# Mutating a minibinder against an RlpA-like double-psi beta-barrel protein

The target is an RlpA-like protein double-psi beta-barrel domain-containing protein from Agaricomycetes.

Target sequence: MYALNAFFLFFVSMLVSGYAAPIRGGTGEATYYATGLGACGGVSHNTDFIVAVSLPIFNGFPGAGKNSNKNPICGKKLTAHYQGKDVTVTVVDSCPGCAKNDIDLSPSAFEKLAPLGKGRLSGVKWTLG

Starting binder: MSLRARIEELAEKEEASEELYQFLLNLAEKIEAAGEYAESYAIERLEQLAKQPLSENDRRFFEAFKKFVEEYLAEQ

In silico complex, binder last:
């Protein structure tokens, strides 16, 4: 009458056996943009906490295909760190004019890191996931 | 002449908020770096910026920038 205990141990074992995806991250510059329709297919507003990533990051994300709306990076969380401040944003767009590790934030998200008048922040460290 | 240089030249004779000026410098760099996507990217970003509440001076500066982008794209 101990089959239920073995069942619980089996489920715990299954949880630890998966492959952990490597954390994607980078260090680059952050700017902001006037939001709208994004590469992930949704409409975003300047008050949302969202980000556009470079084409190398967007198109190079595992499972990316020809339909940008179906890119698995869509909806992933990105955390940006700048001079002791951070902000967590949702990937909703791509930035064709961004360098690989640069990010383009919604104005509200950028303001968590610095005043909008700064325009561009150097040395922003970010991670996906 | 690059879009960035045209914006810098415009700023010598027209007023804009520091926020708009820096924003447009950054947008110009991204348009010039967008390669085959430059036109679609610029159109989208300009349309979204046009919807923003801008002061009279900022709107005038933005309209000049918009014309610069149109001329840049026509030359590509």
């Amino acid at each position: 009458m101990y089959a239920l205990n073995a069942f619980f141990l089996f489920f715990v074992s299954m949880l630890v056996s998966g492959y952990a995806a490597p954390i994607r991250g980078g260090t680059g510059e952050a700017t902001y943009y006037a939001t709208g329709l994004g590469a992930c297919g949704g409409v975003s507003h300047n008050t949302d906490f969202i980000v556009a990533v470079s084409l190398p990051i967007f198109n190079g994300f595992p499972g990316a295909g020809k339909n940008s709306n179906k890119n698995p990076i869509c909806g992933k969380k990105l955390t940006a760190h700048y001079q002791g401040k951070d902000v967590t944003v949702t990937v909703v767009d791509s930035c064709p004019g961004c360098a690989k590790n640069d990010i383009d934030l919604s104005p509200s998200a950028f303001e968590k890191l610095a005043p909008l008048g700064k325009g561009r922040l150097s040395g922003v460290k970010w991670t996906l996931g | 002449m690059s879009l960035r240089a045209r914006i810098e030249e415009l700023a010598e004779k027209e007023e804009a908020s520091e926020e708009l000026y820096q924003f447009l410098l950054n947008l110009a760099e991204k348009i010039e770096a967008a390669g085959e996507y430059a036109e679609s990217y610029a159109i989208e970003r300009l349309e979204q910026l046009a919807k923003q509440p801008l002061s009279e001076n900022d709107r005038r500066f933005f309209e000049a920038f918009k014309k610069f982008v149109e001329e840049y794209l026509a030359e590509q």

All structures and effects on binding described here are computer predictions, not measurements.

## A33K+R45M+F68V

Binder A33 rests on target G97, binder R45 lies against target Y33 and pairs with D93, and binder F68 makes no steady contact. Does A33K+R45M+F68V leave binding unchanged?

Prediction: No, binding drops sharply. The mutant has no reliable docked position. Lysine may crowd G97, and methionine cannot form a salt bridge, but neither effect is isolated. The starting binder remains the parent sequence, meaning the best design so far.

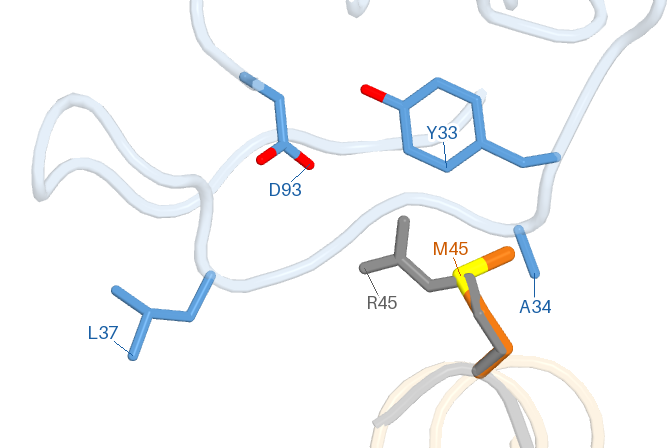
R45M overlaid on the parent pose near target Y33 and D93, with the old side chain gray, the new one orange and target residues blue. These views use one predicted model apiece and draw its polar contacts as dashes; only those that persist from model to model count as bonds in the text.

## N26Y+K30Q+R45I

Binder N26 hydrogen-bonds to target R120 and the G119 backbone. Binder K30 and R45 form salt bridges with target D104 and D93, respectively. Does N26Y+K30Q+R45I give better affinity than the parent sequence?

Prediction: No, much poorer affinity. No convincing complex forms, perhaps because so much polar pairing disappears at once.

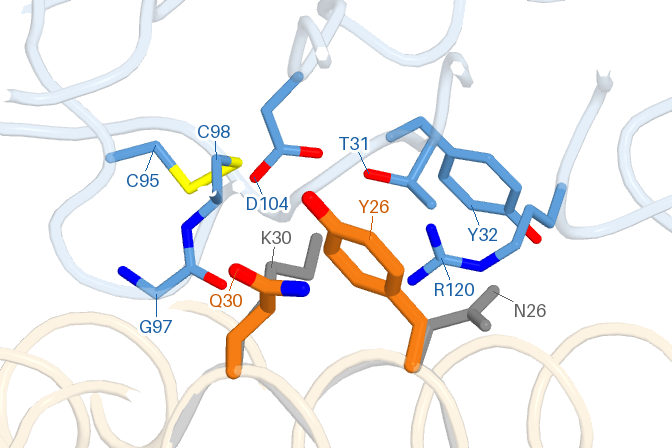
N26Y and K30Q overlaid on the parent pose near target T31, D104 and R120.

## E12K

Binder E12, in helix 1, has no lasting contact with the target. Is E12K harmful or helpful?

Prediction: Helpful, apparently. K12 makes no lasting contact either, so the contacts do not explain the gain. E12K joins the parent sequence.

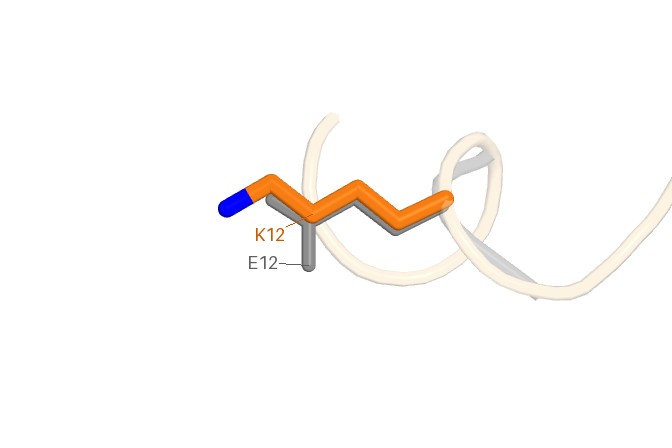
E12K, with no target residue near enough to draw.

## K30F+Y37E+Q48N

Binder K30 bonds to target T31 and D104, binder Y37 covers target L55 and P96, and binder Q48 lies along the target's A34–G36 loop. True or false: K30F+Y37E+Q48N would boost affinity.

Prediction: False; affinity falls steeply. The binder's placement becomes uncertain. One plausible cause is a charged glutamate facing the nonpolar L55 and P96.

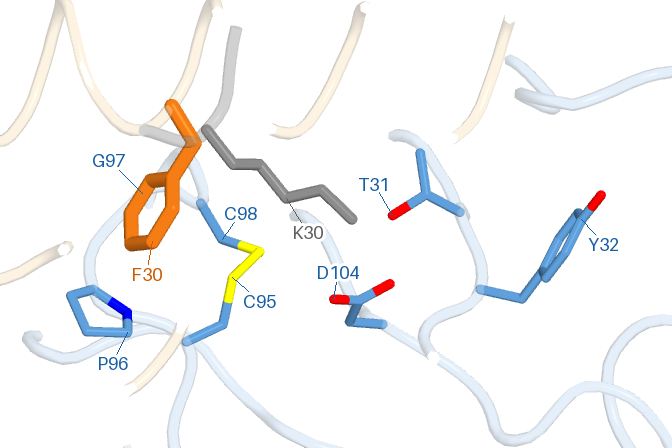
K30F overlaid on the parent pose near target T31, G97 and D104.

## E18M+N26S+R45Y

Binder E18 grazes target G117, binder N26 bonds to target G119 and R120, and binder R45 meets target Y33 and D93. Is E18M+N26S+R45Y a gain or a loss for binding?

Prediction: Seemingly a large loss. No dependable pose emerges. Serine may be too short to reach N26's partners, and tyrosine lacks the charge that complements D93.

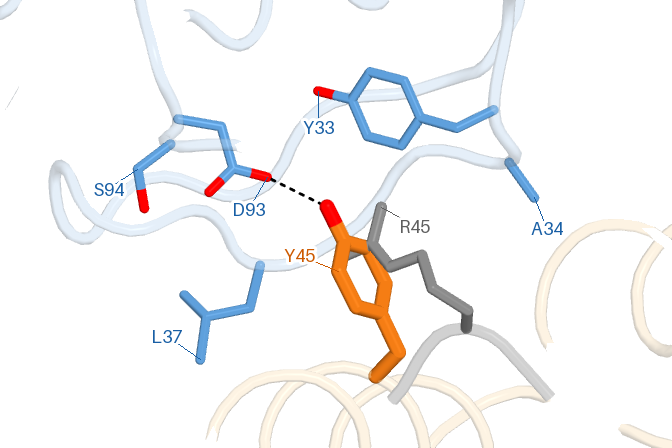
R45Y near target Y33, L37 and D93.

## A33T+Y37L+Y41L

Binder A33 sits against target G97. In the binder's helix 3, Y37 touches target L55 and P96, and Y41 also touches P96. Does A33T+Y37L+Y41L leave binding unchanged?

Prediction: No, binding goes far down. T33 still meets G97 and both leucines meet P96, but position 37 loses L55. The pose shifts: binder A34 leaves P96, Q48 leaves target G36, and R45 trades target D93 for D104. Flat aromatic rings probably fit this proline surface better than leucines do.

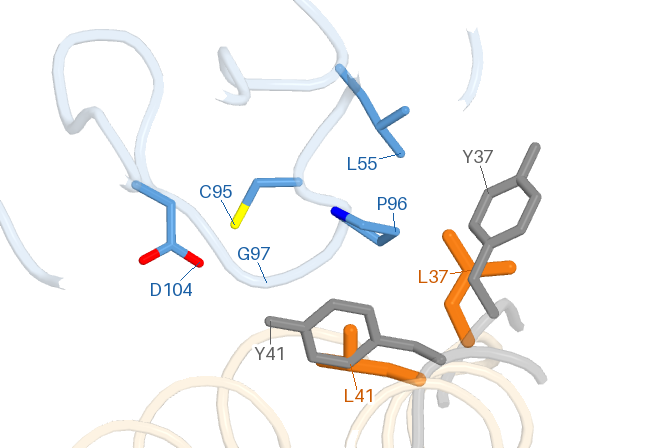
Y37L and Y41L near target L55, P96 and G97.

## E29W+K30Q+Q48Y

Binder E29 pairs with target R120, binder K30 with target D104, and binder Q48 contacts target A34, T35 and G36. Does E29W+K30Q+Q48Y improve on the affinity of the parent sequence?

Prediction: No, affinity is far poorer. The mutant finds no settled position. Large rings may fit badly at these polar sites, and the charge opposite R120 is gone.

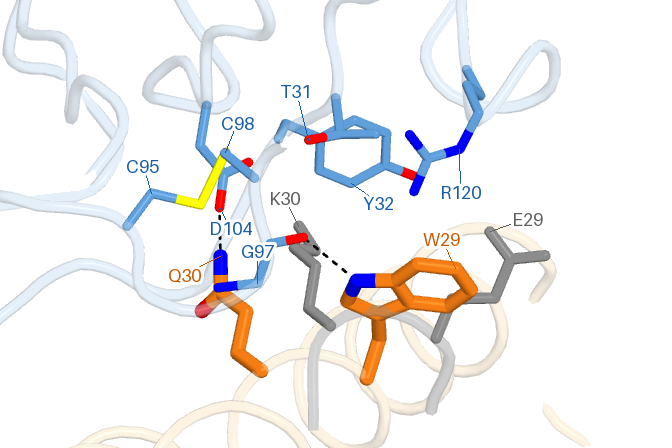
K30Q and E29W near target T31, D104 and R120.

## K30N+Y41S+Q52W

Binder K30 reaches target T31, G97 and D104, binder Y41 leans on target P96, and binder Q52, in a loop, hydrogen-bonds to target N46. Is K30N+Y41S+Q52W harmful or helpful?

Prediction: Very harmful, apparently. The docking cannot be trusted. Serine would leave P96 less covered, though the other mutations may share the blame.

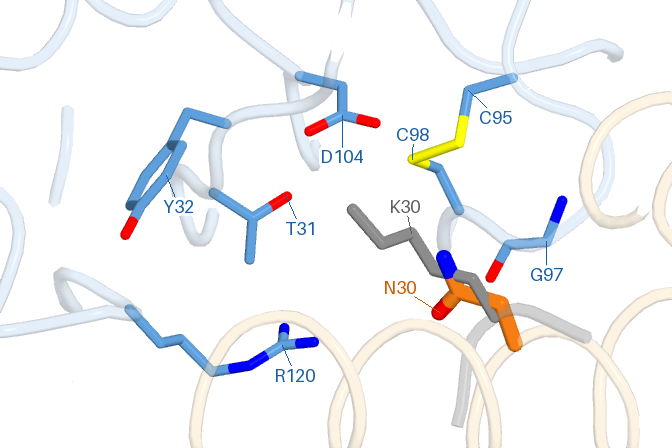
K30N overlaid on the parent pose near target T31, G97 and D104.

## F23Y+Y41F+L49I

Binder F23 nestles against target Y32 and Y33, binder Y41 contacts target P96, and binder L49 brushes target A34. True or false: F23Y+Y41F+L49I would raise affinity.

Prediction: False; affinity goes down sharply. Although the mutations are conservative, no clear binding mode remains. Position 23 may lack room for a hydroxyl, or branched isoleucine may suit helix 3 poorly.

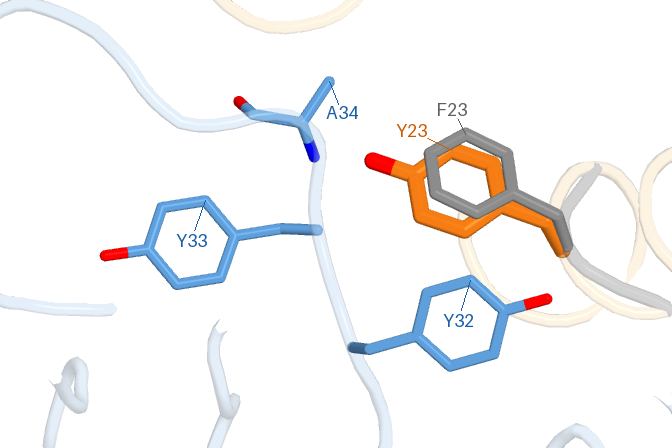
F23Y overlaid on the parent pose near target Y32, Y33 and A34.

## E18K+F23A+R45Y

Binder E18 skims target G117, binder F23 presses on target Y32 and Y33, and binder R45 meets target Y33 and D93. Would you call E18K+F23A+R45Y a gain or a loss?

Prediction: Seemingly a heavy loss. The complex is poorly defined. Alanine probably leaves a gap beside the target's tyrosines, while R45's salt bridge also goes.

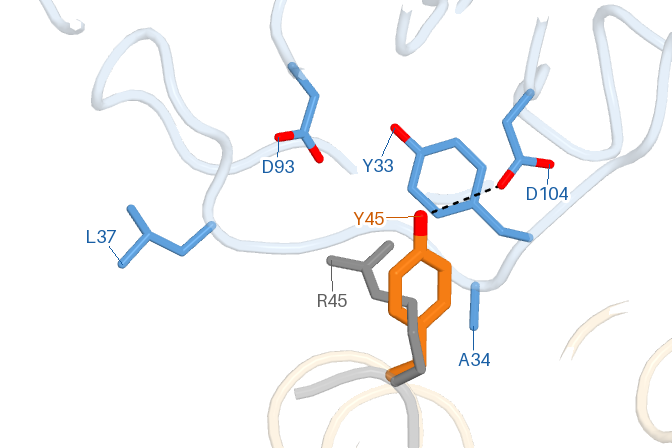
R45Y near target Y33, D93 and D104.

## Q22Y+F23L+E44Q

Binder Q22 only grazes target G117 and G119, and binder F23 contacts target Y32 and Y33. Binder E44 brushes target L37 and, in the starting model, lies near the like-charged D93. Does Q22Y+F23L+E44Q leave binding unchanged?

Prediction: No, binding goes up. Y22 lies across target Y32, G117 and G119 and hydrogen-bonds to the G117 backbone. L23 keeps both tyrosines and adds target A34, while Q44 bonds to the target's L37 backbone. Binder K30 gains contact with target C98, although N26 loses R120.

Glycines expose backbone that a flat ring can cover, and glutamine removes a negative charge near D93. Either could contribute, and all three mutations enter the parent sequence.

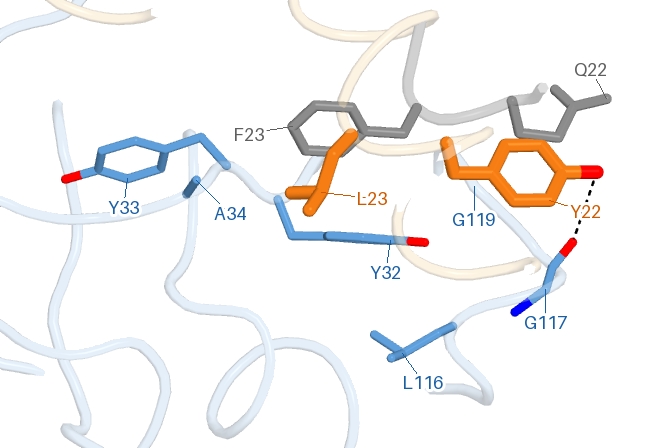
F23L and Q22Y near target Y32, Y33, G117 and G119.

## E29D+Q44L+R45F

Binder E29 pairs with target R120, binder Q44 bonds to the target's L37 backbone, and binder R45 meets target Y33 and D93. Does E29D+Q44L+R45F give better affinity than the parent sequence?

Prediction: No, much poorer affinity. No credible pose is found. Aspartate preserves the charge at 29, so suspicion falls on L44 and F45, whose side chains cannot form hydrogen bonds.

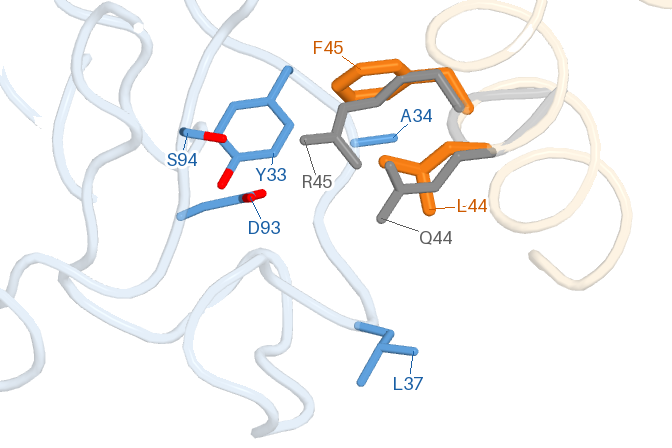
R45F and Q44L overlaid on the parent pose near target Y33, L37 and D93.

## Y22L+L23Y+N26M

Along the binder's helix 2, Y22 covers target Y32, G117 and G119, L23 touches target Y32–A34, and N26 bonds to the target's G119 backbone. Is Y22L+L23Y+N26M harmful or helpful?

Prediction: Strongly harmful, apparently. The binder no longer docks reliably. Tyrosine again appears at 23 in a losing mutant, but losing the ring at 22 or the amide at 26 could matter as much.

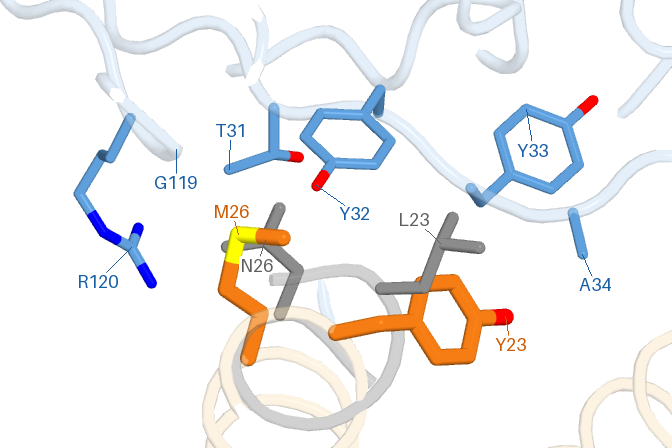
N26M and L23Y near target T31, Y32, Y33 and G119.

## Y22F

Binder Y22 lies over target Y32, G117 and G119, with a hydrogen bond to the G117 backbone. True or false: Y22F would boost affinity.

Prediction: False; affinity stays about level. F22 covers the same residues without the hydrogen bond, suggesting that the hydroxyl adds little. The parent sequence keeps Y22.

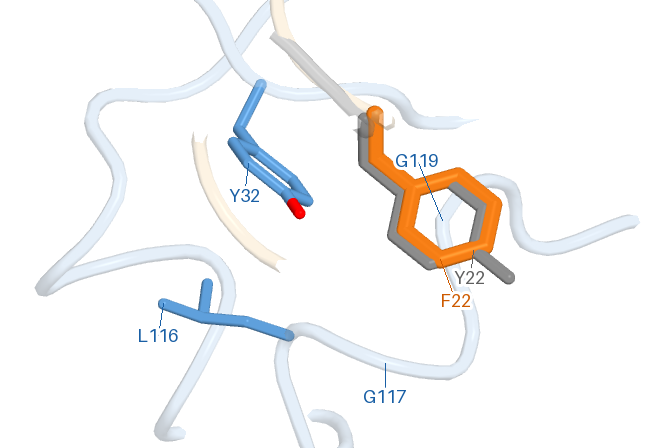
Y22F near target Y32, G117 and G119.

## E18L+Y22F+L49F

Binder E18 and Y22 both contact target G117, and binder L49 rests on target A34. Is E18L+Y22F+L49F a gain or a loss for binding?

Prediction: Seemingly a loss. The new side chains keep their packing partners, but binder Q52 loses target A34 and its hydrogen bond to N46. Since Y22F alone is neutral, E18L or L49F is the likelier cause; the bulkier F49 may displace Q52.

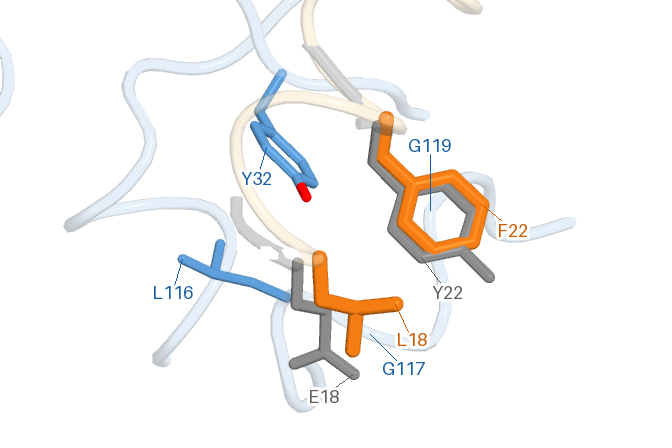
Y22F and E18L near target Y32, L116 and G117.

## E18L+K30R+Q52H

Binder E18 touches target G117, and binder Q52 meets target A34 and N46. Binder K30 fits among target T31, C95, G97 and C98, pairing with D104 near the like-charged R120. Does E18L+K30R+Q52H leave binding unchanged?

Prediction: No, binding falls a long way. The pose becomes unreliable. Arginine keeps the charge but may be too bulky here, and E18L again accompanies a loss.

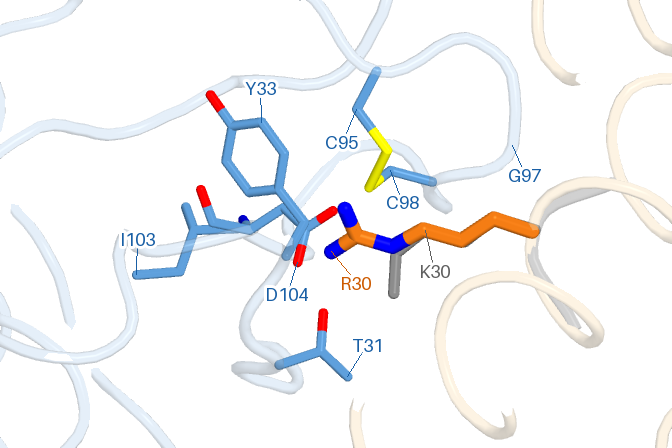
K30R overlaid on the parent pose near target T31, C98 and D104.

## E29D+Y41F+Q48N

Binder E29 pairs with target R120, binder Y41 contacts target P96, and binder Q48 touches target G36 and bonds to the L37 backbone. Does E29D+Y41F+Q48N give better affinity than the parent sequence?

Prediction: Yes, better affinity. D29 keeps the salt bridge, F41 adds target C95, and N48 adds target T35 while retaining its backbone bond. Binder Q52 gains a bond to the T35 backbone, and R45 switches from target D93 to D104.

Slightly smaller side chains may let the binder sit more snugly. Each mutation appeared earlier in a losing mutant, so a failed combination does not rule out its members. All three join the parent sequence.

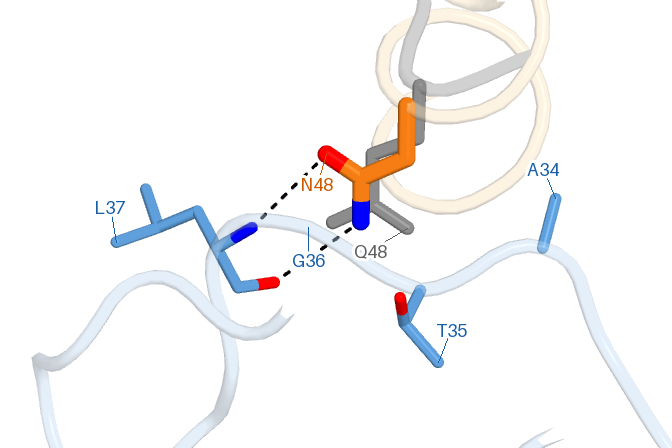
Q48N near target T35, G36 and L37.

## E19A+K30G+Q52L

Binder E19 touches target L116, binder K30 bonds to target T31 and D104, and binder Q52 bonds to target T35 and N46. Is E19A+K30G+Q52L harmful or helpful?

Prediction: Neither, apparently. The new residues make only glancing contacts. However, binder N26 gains a bond to the target's Y32 backbone, F41 reaches target G97, and N48 moves its backbone bond from target L37 to A34. These adjustments may compensate, and K30's salt bridge seems dispensable in this setting. The parent sequence stays.

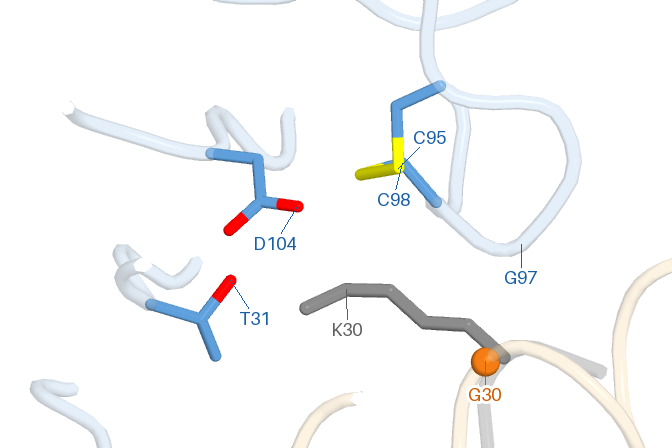
K30G near target T31, G97 and D104.

## What the target wants from a binder

The best design carries E12K+Q22Y+F23L+E29D+Y41F+E44Q+Q48N. It has a confidently modelled interface and is predicted to bind far better than the start.

Final binder: MSLRARIEELAKKEEASEELYYLLLNLADKIEAAGEYAESFAIQRLENLAKQPLSENDRRFFEAFKKFVEEYLAEQ

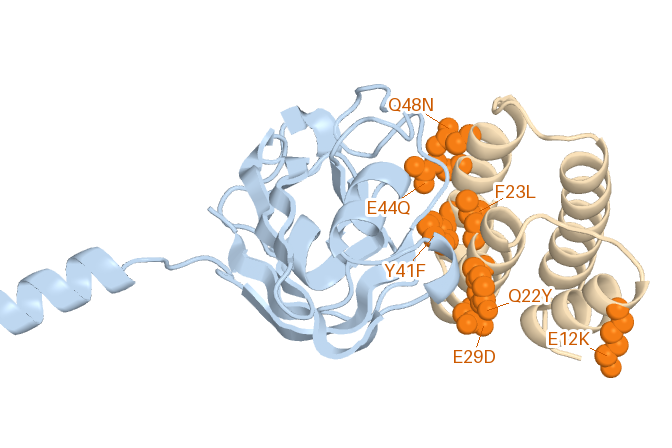
The final complex, with the target pale blue, the binder pale orange and the mutated side chains as orange spheres.

On the binder's helix 2, the predictions favor an aromatic ring at 22 over target G117 and G119, leucine at 23 against target Y32–A34, asparagine at 26 for the G119 backbone, and an acid at 29 opposite target R120. Small alanines at 33 and 34 lie against target G97 and P96.

On helix 3, they favor rings at 37 and 41 around target P96, amides at 44 and 48 for the target's L37 backbone, and arginine at 45 between target Y33 and a nearby aspartate. Away from the interface, they favor lysine at 12.

The predictions discourage replacing N26, Y37 or R45, enlarging A33, putting tyrosine or alanine at 23, and adding hydrophobic bulk at 18 or 49. Binder K30 and Q52 make polar contacts but can be given up in at least one combination. Because most mutations come in groups, these preferences are inferences rather than isolated effects.